The target is a nonstructural protein from Microvirus, possibly a single domain of it, and the starting design is an antibody Fv. All structures and changes in binding described here come from computational prediction, with no laboratory measurement.

Target sequence: MNIKVYAIRDICTGYMTPTFEINDAVAIRNFEHAVTSVDSVLRSHASDFDLFRIGQYDSDTGRMMPVEMPILLRSGKDVLLDA

Starting design: VH: DVQLQESGPSLVKPSQTLSLTCSVTGDLFRVNAWSWIRKFPGNRLEYMGYVENEDNNDYNPSLKSRISITRDTSKNQYYLDLNSVTTEDTATYYCANVTGLYWGQGTLVTVSA VL: DIVLTQSPATLSVTPGNSVSLSCRASQSLIVALHWYQQKSHESPRLLIKFIKTRDSGIPSRFSGSGSGTDFTLSINSVETEDFGMYFCQQSYDDIWTFGGGTKLEIK

The predicted pose of the binder on its target:
Amino acid sequence: MNIKVYAIRDICTGYMTPTFEINDAVAIRNFEHAVTSVDSVLRSHASDFDLFRIGQYDSDTGRMMPVEMPILLRSGKDVLLDA
Amino acid sequence: DVQLQESGPSLVKPSQTLSLTCSVTGDLFRVNAWSWIRKFPGNRLEYMGYVENEDNNDYNPSLKSRISITRDTSKNQYYLDLNSVTTEDTATYYCANVTGLYWGQGTLVTVSA
Amino acid sequence: DIVLTQSPATLSVTPGNSVSLSCRASQSLIVALHWYQQKSHESPRLLIKFIKTRDSGIPSRFSGSGSGTDFTLSINSVETEDFGMYFCQQSYDDIWTFGGGTKLEIK
Repeated sequence: MNIKVYAIRDICTGYMTPTFEINDAVAIRNFEHAVTSVDSVLRSHASDFDLFRIGQYDSDTGRMMPVEMPILLRSGKDVLLDA
Repeated sequence: DVQLQESGPSLVKPSQTLSLTCSVTGDLFRVNAWSWIRKFPGNRLEYMGYVENEDNNDYNPSLKSRISITRDTSKNQYYLDLNSVTTEDTATYYCANVTGLYWGQGTLVTVSA
Repeated sequence: DIVLTQSPATLSVTPGNSVSLSCRASQSLIVALHWYQQKSHESPRLLIKFIKTRDSGIPSRFSGSGSGTDFTLSINSVETEDFGMYFCQQSYDDIWTFGGGTKLEIK
């Protein structure tokens, strides 16, 4: 089973700890929720954070397969402007 | 910015292989995964598949037996091969990145005897 | 496959009036619904991503709304350059699907 690997990039500190989600839609929803949460540092500094897909994980073989370069999926700036 | 340009034959005979090239120029740090889309007469769009790297590609199930999408990163070129074409494969073919932000101008391919 | 059903197939409007275009999905897309414009002899142009986010450079008269399976593209005060085809697209799956399109034409 292919599981996708995601990370939020903070322009100040780099990529945060990666997460695993079944697809981009779920990862994006979770990112949008985090950026719009009233108690989150992601909300107060939303323009500092972007969501990237960084690879895949094959749960049948245990292999990690990184993308050549992180793929920008969603900008925290755009999420904040929509809210 | 990133620019995509499709190239290849505009006329292909039935039963032959349709082969197209997507050439990519510009700020390549922003784009690293590529797809092919076609638009049939009558304005129907069909996503054909994508390639991200050698080990990560996938194809529309309706085309899976006869499609191949490959790349040559040294040339910044991406390729579509569609085998055993019929007149129903007549369409305008586009390359695009996997986020849908960048599209080529499209190339019309006609399949006829 | 995820089916996207667009309605109406054709929408006639006098410039200056407002319109809404519908897209309905056969399953929940969460946030993965996008809108494209395509004019004659041009490539598709991304208008709205993730239901409601305008892409860079898209005029504010375009807006998206909806959730789950029911989505709407709205165009306030249609301008003559807006006539053409409009497609919705899902990226919930790695293999996209598109709606059948809505043709926006001058009344």

Residues are numbered sequentially along each chain, not by an antibody convention. The heavy chain lies along a strand-and-loop surface, reaching target Arg53, Gln56 and the stretch from Pro66 to Ile71. The light chain covers the helix bearing target Ala25, Ile28 and Arg29, and extends to Lys4 and Asn23 as well as Arg74, Asp78 and Asp82.

## Variant 1: heavy-chain F29R and N32K

Both residues are in CDR-H1. Phe29 rests on target Met69, while Asn32 hydrogen-bonds to the Met69 backbone and touches Met69 and Ile71. The pair is predicted to weaken binding greatly, and no reliable pose emerges. Two long, charged side chains probably suit this nonpolar patch poorly, though their effects cannot be separated.

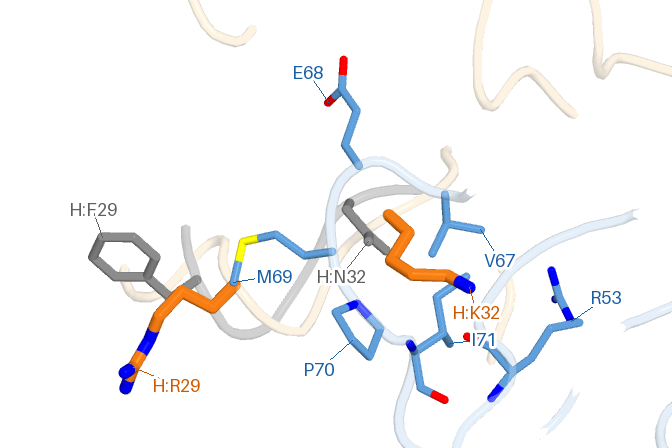
Heavy-chain F29R and N32K, overlaid on the earlier pose near target Met69 and Ile71, with old side chains gray, new ones orange and target residues blue. These views use one predicted model apiece and draw its polar contacts as dashes; the text follows the consensus of the predictions, so the two can differ.

## Variant 2: heavy-chain D55L and light-chain T53K

Asp55 in CDR-H2 only grazes target Arg63 and Met65. Thr53 in CDR-L2 hydrogen-bonds to target Arg74 and Asp82 and sits against Asp78. The result is a large predicted loss, with the complex left uncertain. Lysine may be too long to replace the threonine's bonds despite the nearby acids, but D55L could also contribute.

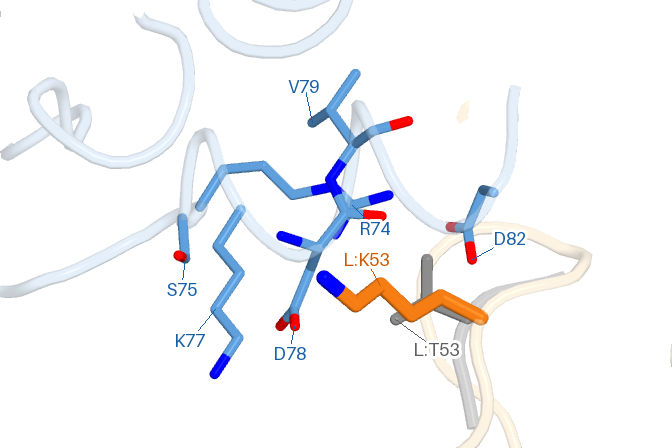
Light-chain T53K, overlaid on the earlier pose beside target Arg74, Asp78 and Asp82.

## Variant 3: heavy-chain N53S and E54K

In CDR-H2, Asn53 hydrogen-bonds to the backbone of target Pro66, and Glu54 has no lasting contact. Predicted binding is essentially unchanged, so the starting design remains the running best. Ser53 merely brushes Pro66 and Glu68, and Lys54 finds no stable partner. The lost hydrogen bond seems dispensable here, unless the charge reversal offsets it.

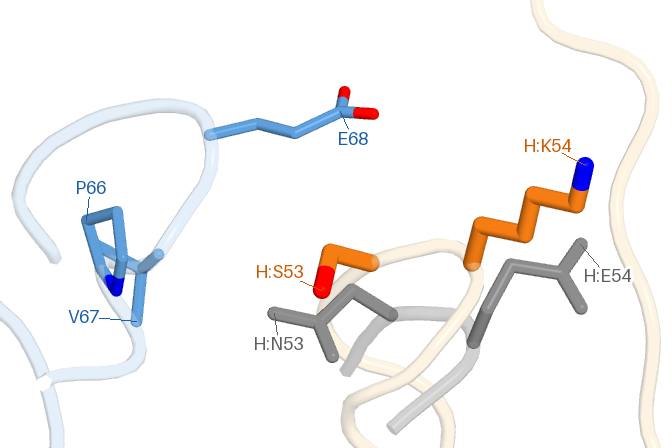
Heavy-chain N53S and E54K near target Pro66, Val67 and Glu68.

## Variant 4: heavy-chain N56L and light-chain T53D

Asn56 in CDR-H2 hydrogen-bonds to target Gln56, and Thr53 links target Arg74 and Asp82. This variant is a much poorer predicted binder and has no dependable pose. An aspartate beside target Asp78 and Asp82 could be repelled, although this pair alone cannot show which substitution is responsible.

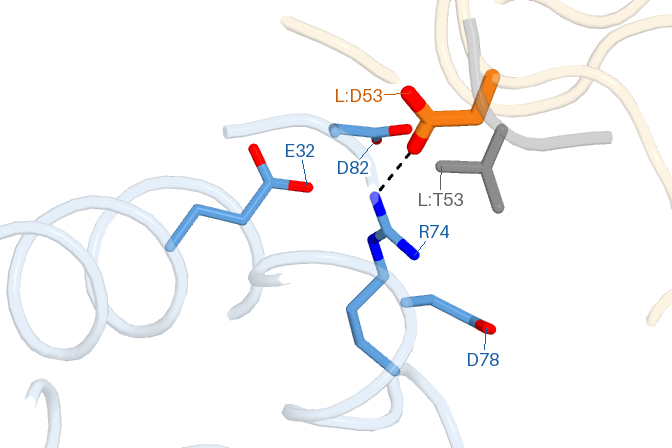
Light-chain T53D with target Arg74, Asp78 and Asp82.

## Variant 5: heavy-chain N32L

This substitution acts alone on the asparagine that bonds to the backbone of target Met69. It is expected to hurt substantially, and the Fv cannot be placed with confidence. Leucine is similar in size but cannot hydrogen-bond, which suggests that the site needs a compact polar group despite its nonpolar neighbors.

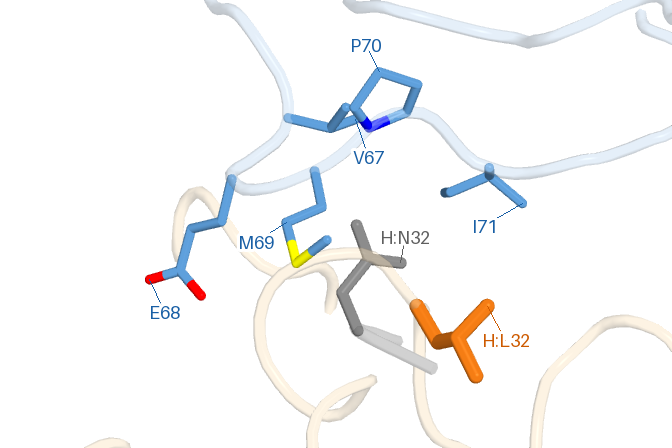
Heavy-chain N32L, overlaid on the earlier pose near target Met69 and Ile71.

## Variant 6: heavy-chain T99N and light-chain F50W

Thr99 in CDR-H3 skims target Ile71 and Leu72, and Phe50 in CDR-L2 lies against target Ile28 and Arg74. The pair is predicted to strengthen binding and becomes the running best.

Trp50 keeps both contacts and adds a hydrogen bond to the backbone of target Leu73, which its ring NH can offer and phenylalanine cannot. Asn99 makes no persistent contact, so tryptophan is the likelier source of the gain, though it is not tested alone. Elsewhere, heavy-chain Asp55 settles against target Met65, and heavy-chain Asn32 eases away from Met69.

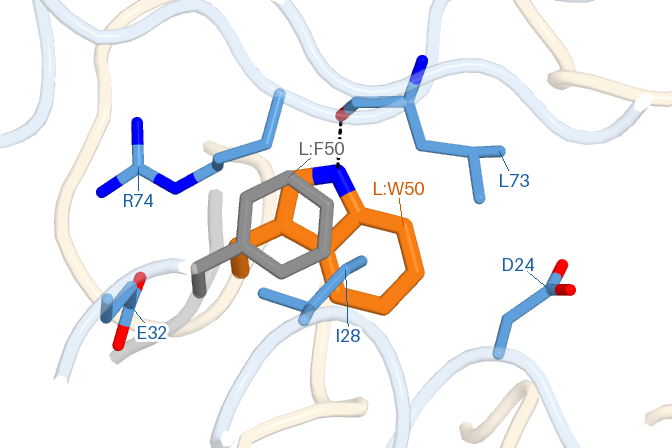
Light-chain F50W among target Ile28, Leu73 and Arg74.

## Variant 7: heavy-chain E52R

Glu52 in CDR-H2 forms a salt bridge with target Arg53 and touches Val67. The substitution is computed to be unfavorable. Arg52 reaches target Gln56 but sits close to Lys4 and Arg53, so repulsion probably replaces attraction.

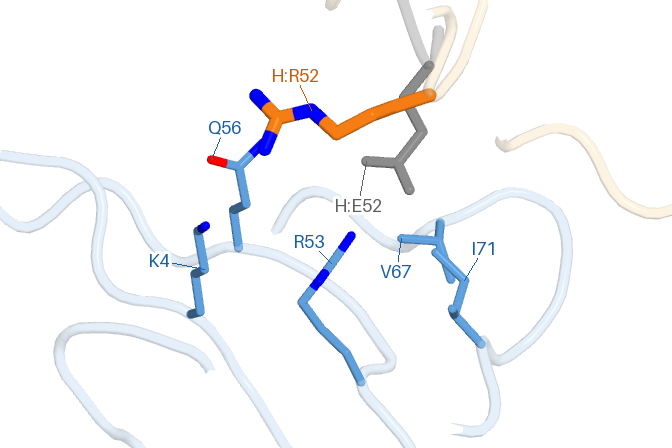
Heavy-chain E52R near target Lys4, Arg53 and Gln56.

## Variant 8: heavy-chain N32G and light-chain T53V

In the running best, Asn32 only brushes target Glu68, Met69 and Ile71, while Thr53 still hydrogen-bonds to target Arg74 and Asp82. Together the substitutions give a predicted loss.

Gly32 just reaches Ile71, and Val53 makes only glancing contact with Arg74 and Asp82. Light-chain Trp50 also loses its contact with Arg74, and light-chain Lys52 with Asp82. Valine has threonine's shape without its hydroxyl, so the missing bonds are a plausible cause, but the glycine may matter too.

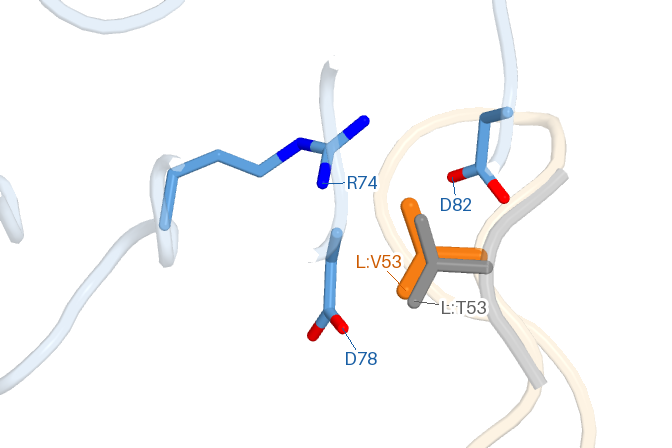
Light-chain T53V beside target Arg74, Asp78 and Asp82.

## Variant 9: heavy-chain F29V and N56Q

Phe29 now has only marginal contact with target Met69, and Asn56 bonds to target Gln56. The pair is expected to hurt.

Val29 loses touch with the target, while the new glutamine keeps the hydrogen bond. Heavy-chain Arg30 and Val31 gain contacts, but heavy-chain Asn53 loses its bond to target Pro66, and packing on target Met65 and Ala25 is reduced. The loops appear to shift, with neither substitution clearly responsible.

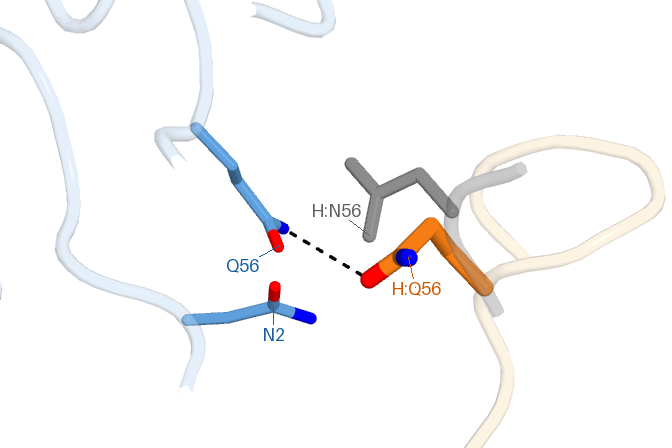
Heavy-chain N56Q near target Asn2 and Gln56.

## Variant 10: light-chain Y92F

Tyr92 in CDR-L3 rests on target Ala25 and hydrogen-bonds through its own backbone to target Asn23. Removing its hydroxyl is predicted to weaken binding. Phe92 stays on Ala25, but the bond to Asn23 disappears. Because that bond comes from the backbone, the contacts do not directly explain the hydroxyl's role; it may help position the loop.

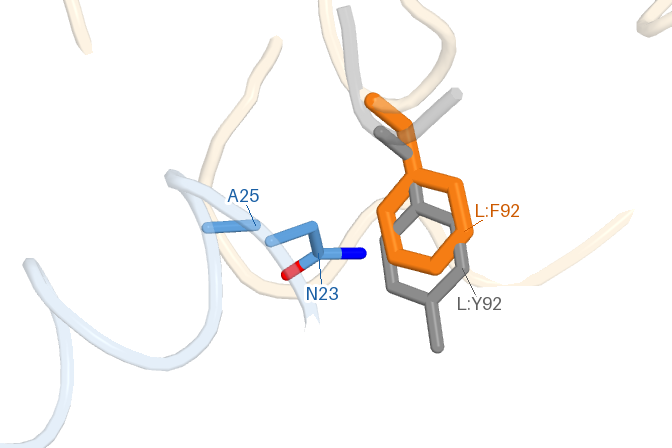
Light-chain Y92F with target Asn23 and Ala25.

## Variant 11: light-chain I30R

Ile30 in CDR-L1 sits on the helix at target Ala25, Val26 and Arg29. Arginine here is computed to be strongly unfavorable and leaves no trustworthy pose. It likely disrupts a nonpolar fit while bringing positive charge close to Arg29.

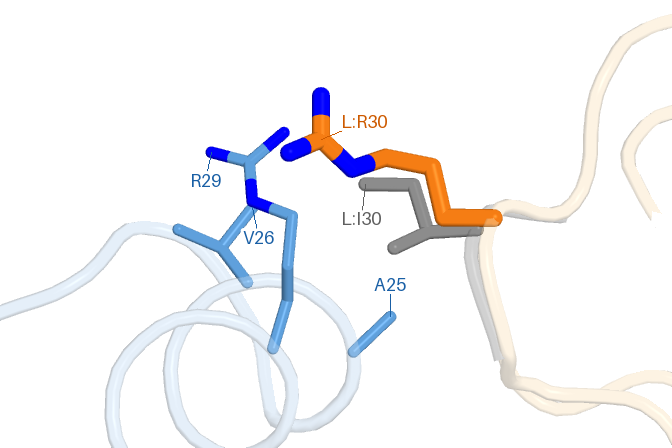
Light-chain I30R, overlaid on the earlier pose at target Ala25, Val26 and Arg29.

## Variant 12: heavy-chain N56L

This time the substitution is made alone, removing the hydrogen bond from Asn56 to target Gln56. The variant is a better predicted binder and becomes the running best.

Leu56 nestles against target Gln56, Met65 and Val67, and this broader nonpolar contact apparently outweighs one hydrogen bond. The result points to light-chain T53D as the problem in variant 4, although the background has since changed.

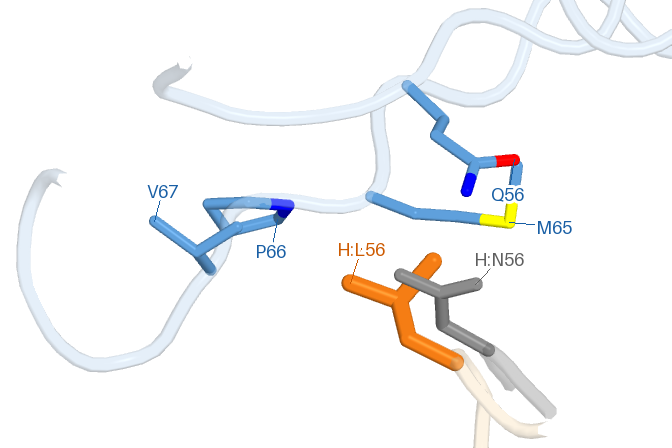
Heavy-chain N56L among target Gln56, Met65 and Val67.

## Variant 13: heavy-chain V98Y and N99T

In CDR-H3, Val98 has no consistent contact, and Asn99, which returns to the original threonine, lightly touches target Ile71 and Leu72. The pair yields a predicted gain and is carried forward as the running best.

Tyr98 lies against Ile71 and hydrogen-bonds to target Asp24 and Arg53, while Thr99 only skims Leu72. Tyrosine's reach and its hydroxyl, which can both donate and accept, probably account for the gain, though V98Y is not isolated. Light-chain Ala32 also meets target Ala25. Two acidic pairs draw close as well: heavy-chain Glu54 with target Glu68, and light-chain Asp94 with target Asp24.

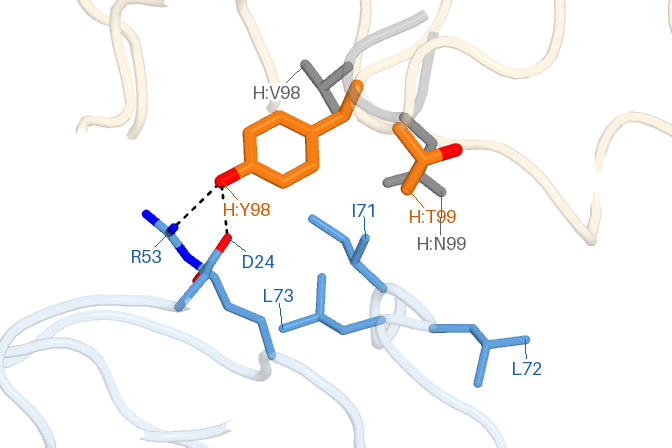
Heavy-chain V98Y and N99T near target Asp24, Arg53, Ile71 and Leu72.

## Variant 14: heavy-chain E52Y

Glu52 now touches target Val67 and hydrogen-bonds to the backbone of target Glu68. The tyrosine variant is a poorer predicted binder. Tyr52 contacts Val67 and Ile71 but makes no hydrogen bond, and the added packing seems not to compensate for losing an acidic, polar group near target Arg53.

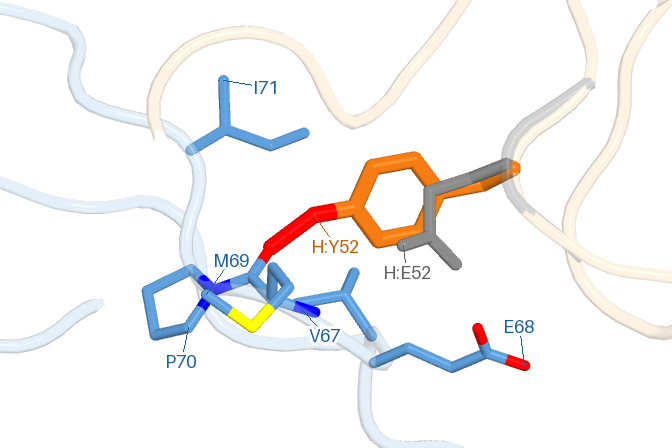
Heavy-chain E52Y beside target Val67, Glu68 and Ile71.

## Variant 15: heavy-chain N53S and T99N

Asn53 bonds to the backbone of target Pro66 and rests on Glu68, while Thr99 grazes target Leu72. The combination is computed to be unfavorable.

Ser53 retains only faint contacts, and Asn99 grazes Leu72 as before. Heavy-chain Glu52 trades its backbone bond for a salt bridge with target Arg53, and light-chain Ile30 loses target Val26. Each substitution appears earlier in a pair with no predicted loss, so the cost probably depends on the surrounding residues and cannot be assigned to either.

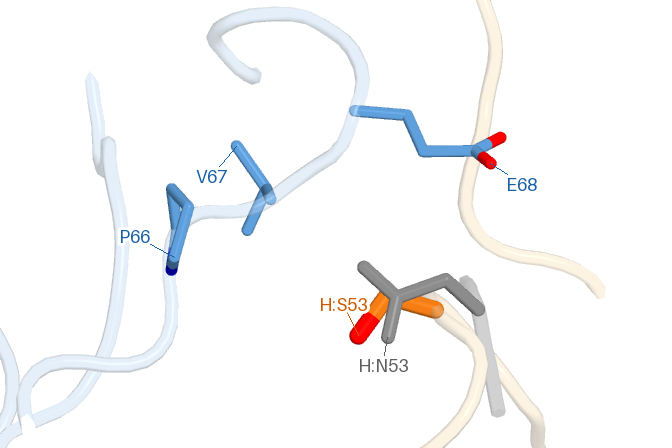
Heavy-chain N53S near target Pro66, Val67 and Glu68.

## Variant 16: heavy-chain E52R

The charge reversal is repeated with Glu52 now lying against target Val67 and bonded to the Glu68 backbone. It is predicted to weaken binding sharply. Arg52 hydrogen-bonds to target Gln56 but again approaches Arg53, and heavy-chain Leu56 loses its contacts with Gln56 and Val67. Displacing that leucine, on top of the repulsion, may explain why the loss exceeds that of variant 7.

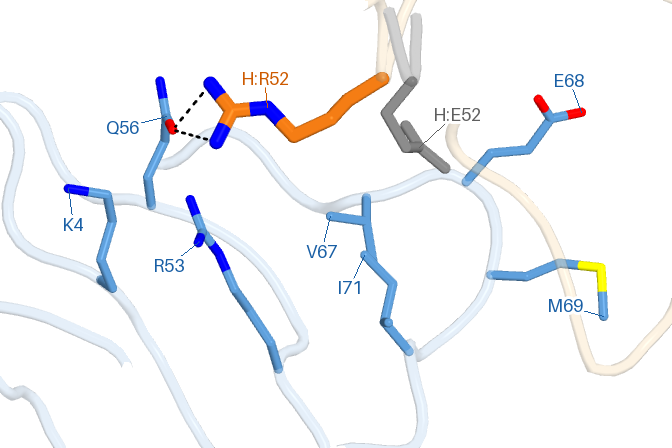
Heavy-chain E52R among target Arg53, Gln56, Val67 and Glu68.

## Final design

Variant 13 is the best design overall. It differs from the start by heavy-chain N56L and V98Y and light-chain F50W. It is a much better predicted binder than the starting design, and its modelled interface is moderately confident.

Final design: VH: DVQLQESGPSLVKPSQTLSLTCSVTGDLFRVNAWSWIRKFPGNRLEYMGYVENEDLNDYNPSLKSRISITRDTSKNQYYLDLNSVTTEDTATYYCANYTGLYWGQGTLVTVSA VL: DIVLTQSPATLSVTPGNSVSLSCRASQSLIVALHWYQQKSHESPRLLIKWIKTRDSGIPSRFSGSGSGTDFTLSINSVETEDFGMYFCQQSYDDIWTFGGGTKLEIK

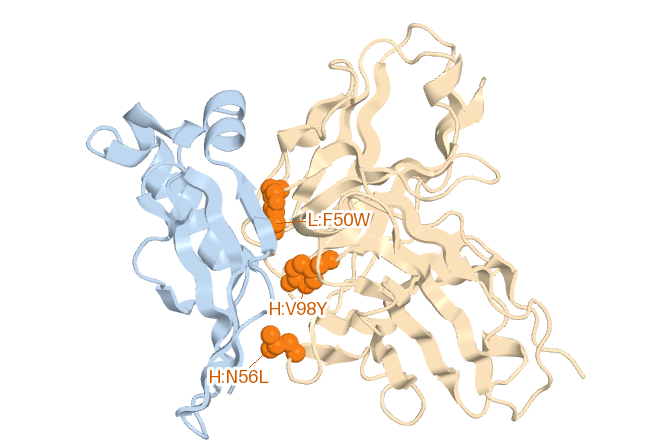
The whole final complex, with the target pale blue, the binder pale orange and the side chains that differ from the start as orange spheres.

## What the predictions favor

On the heavy chain, the predictions favor a nonpolar residue at 56, with leucine covering target Met65 and Val67, and an acidic one at 52 near target Arg53. Position 32 favors a compact polar side chain, with asparagine reaching the Met69 backbone. Tyrosine at 98 appears to suit the mixed site formed by target Asp24, Arg53 and Ile71.

On the light chain, they favor isoleucine at 30 against the target helix and tyrosine at 92 beside target Asn23 and Ala25. Paired substitutions also support tryptophan at 50, which combines packing with a bond to the Leu73 backbone, and threonine at 53, whose hydroxyl suits target Arg74 and Asp82. Salt bridges from heavy-chain Arg71 to target Glu68 and from light-chain Asp94 to target Lys4 and Arg53 also support the modelled interface, but neither position is varied.

The predictions argue against arginine at heavy-chain 52 or light-chain 30, where it faces positive target residues. They also disfavor tyrosine at heavy-chain 52, leucine at heavy-chain 32 and phenylalanine at light-chain 92. Less certainly, they discourage charged residues at heavy-chain 29 and 32, and either adding charge or removing the hydroxyl at light-chain 53.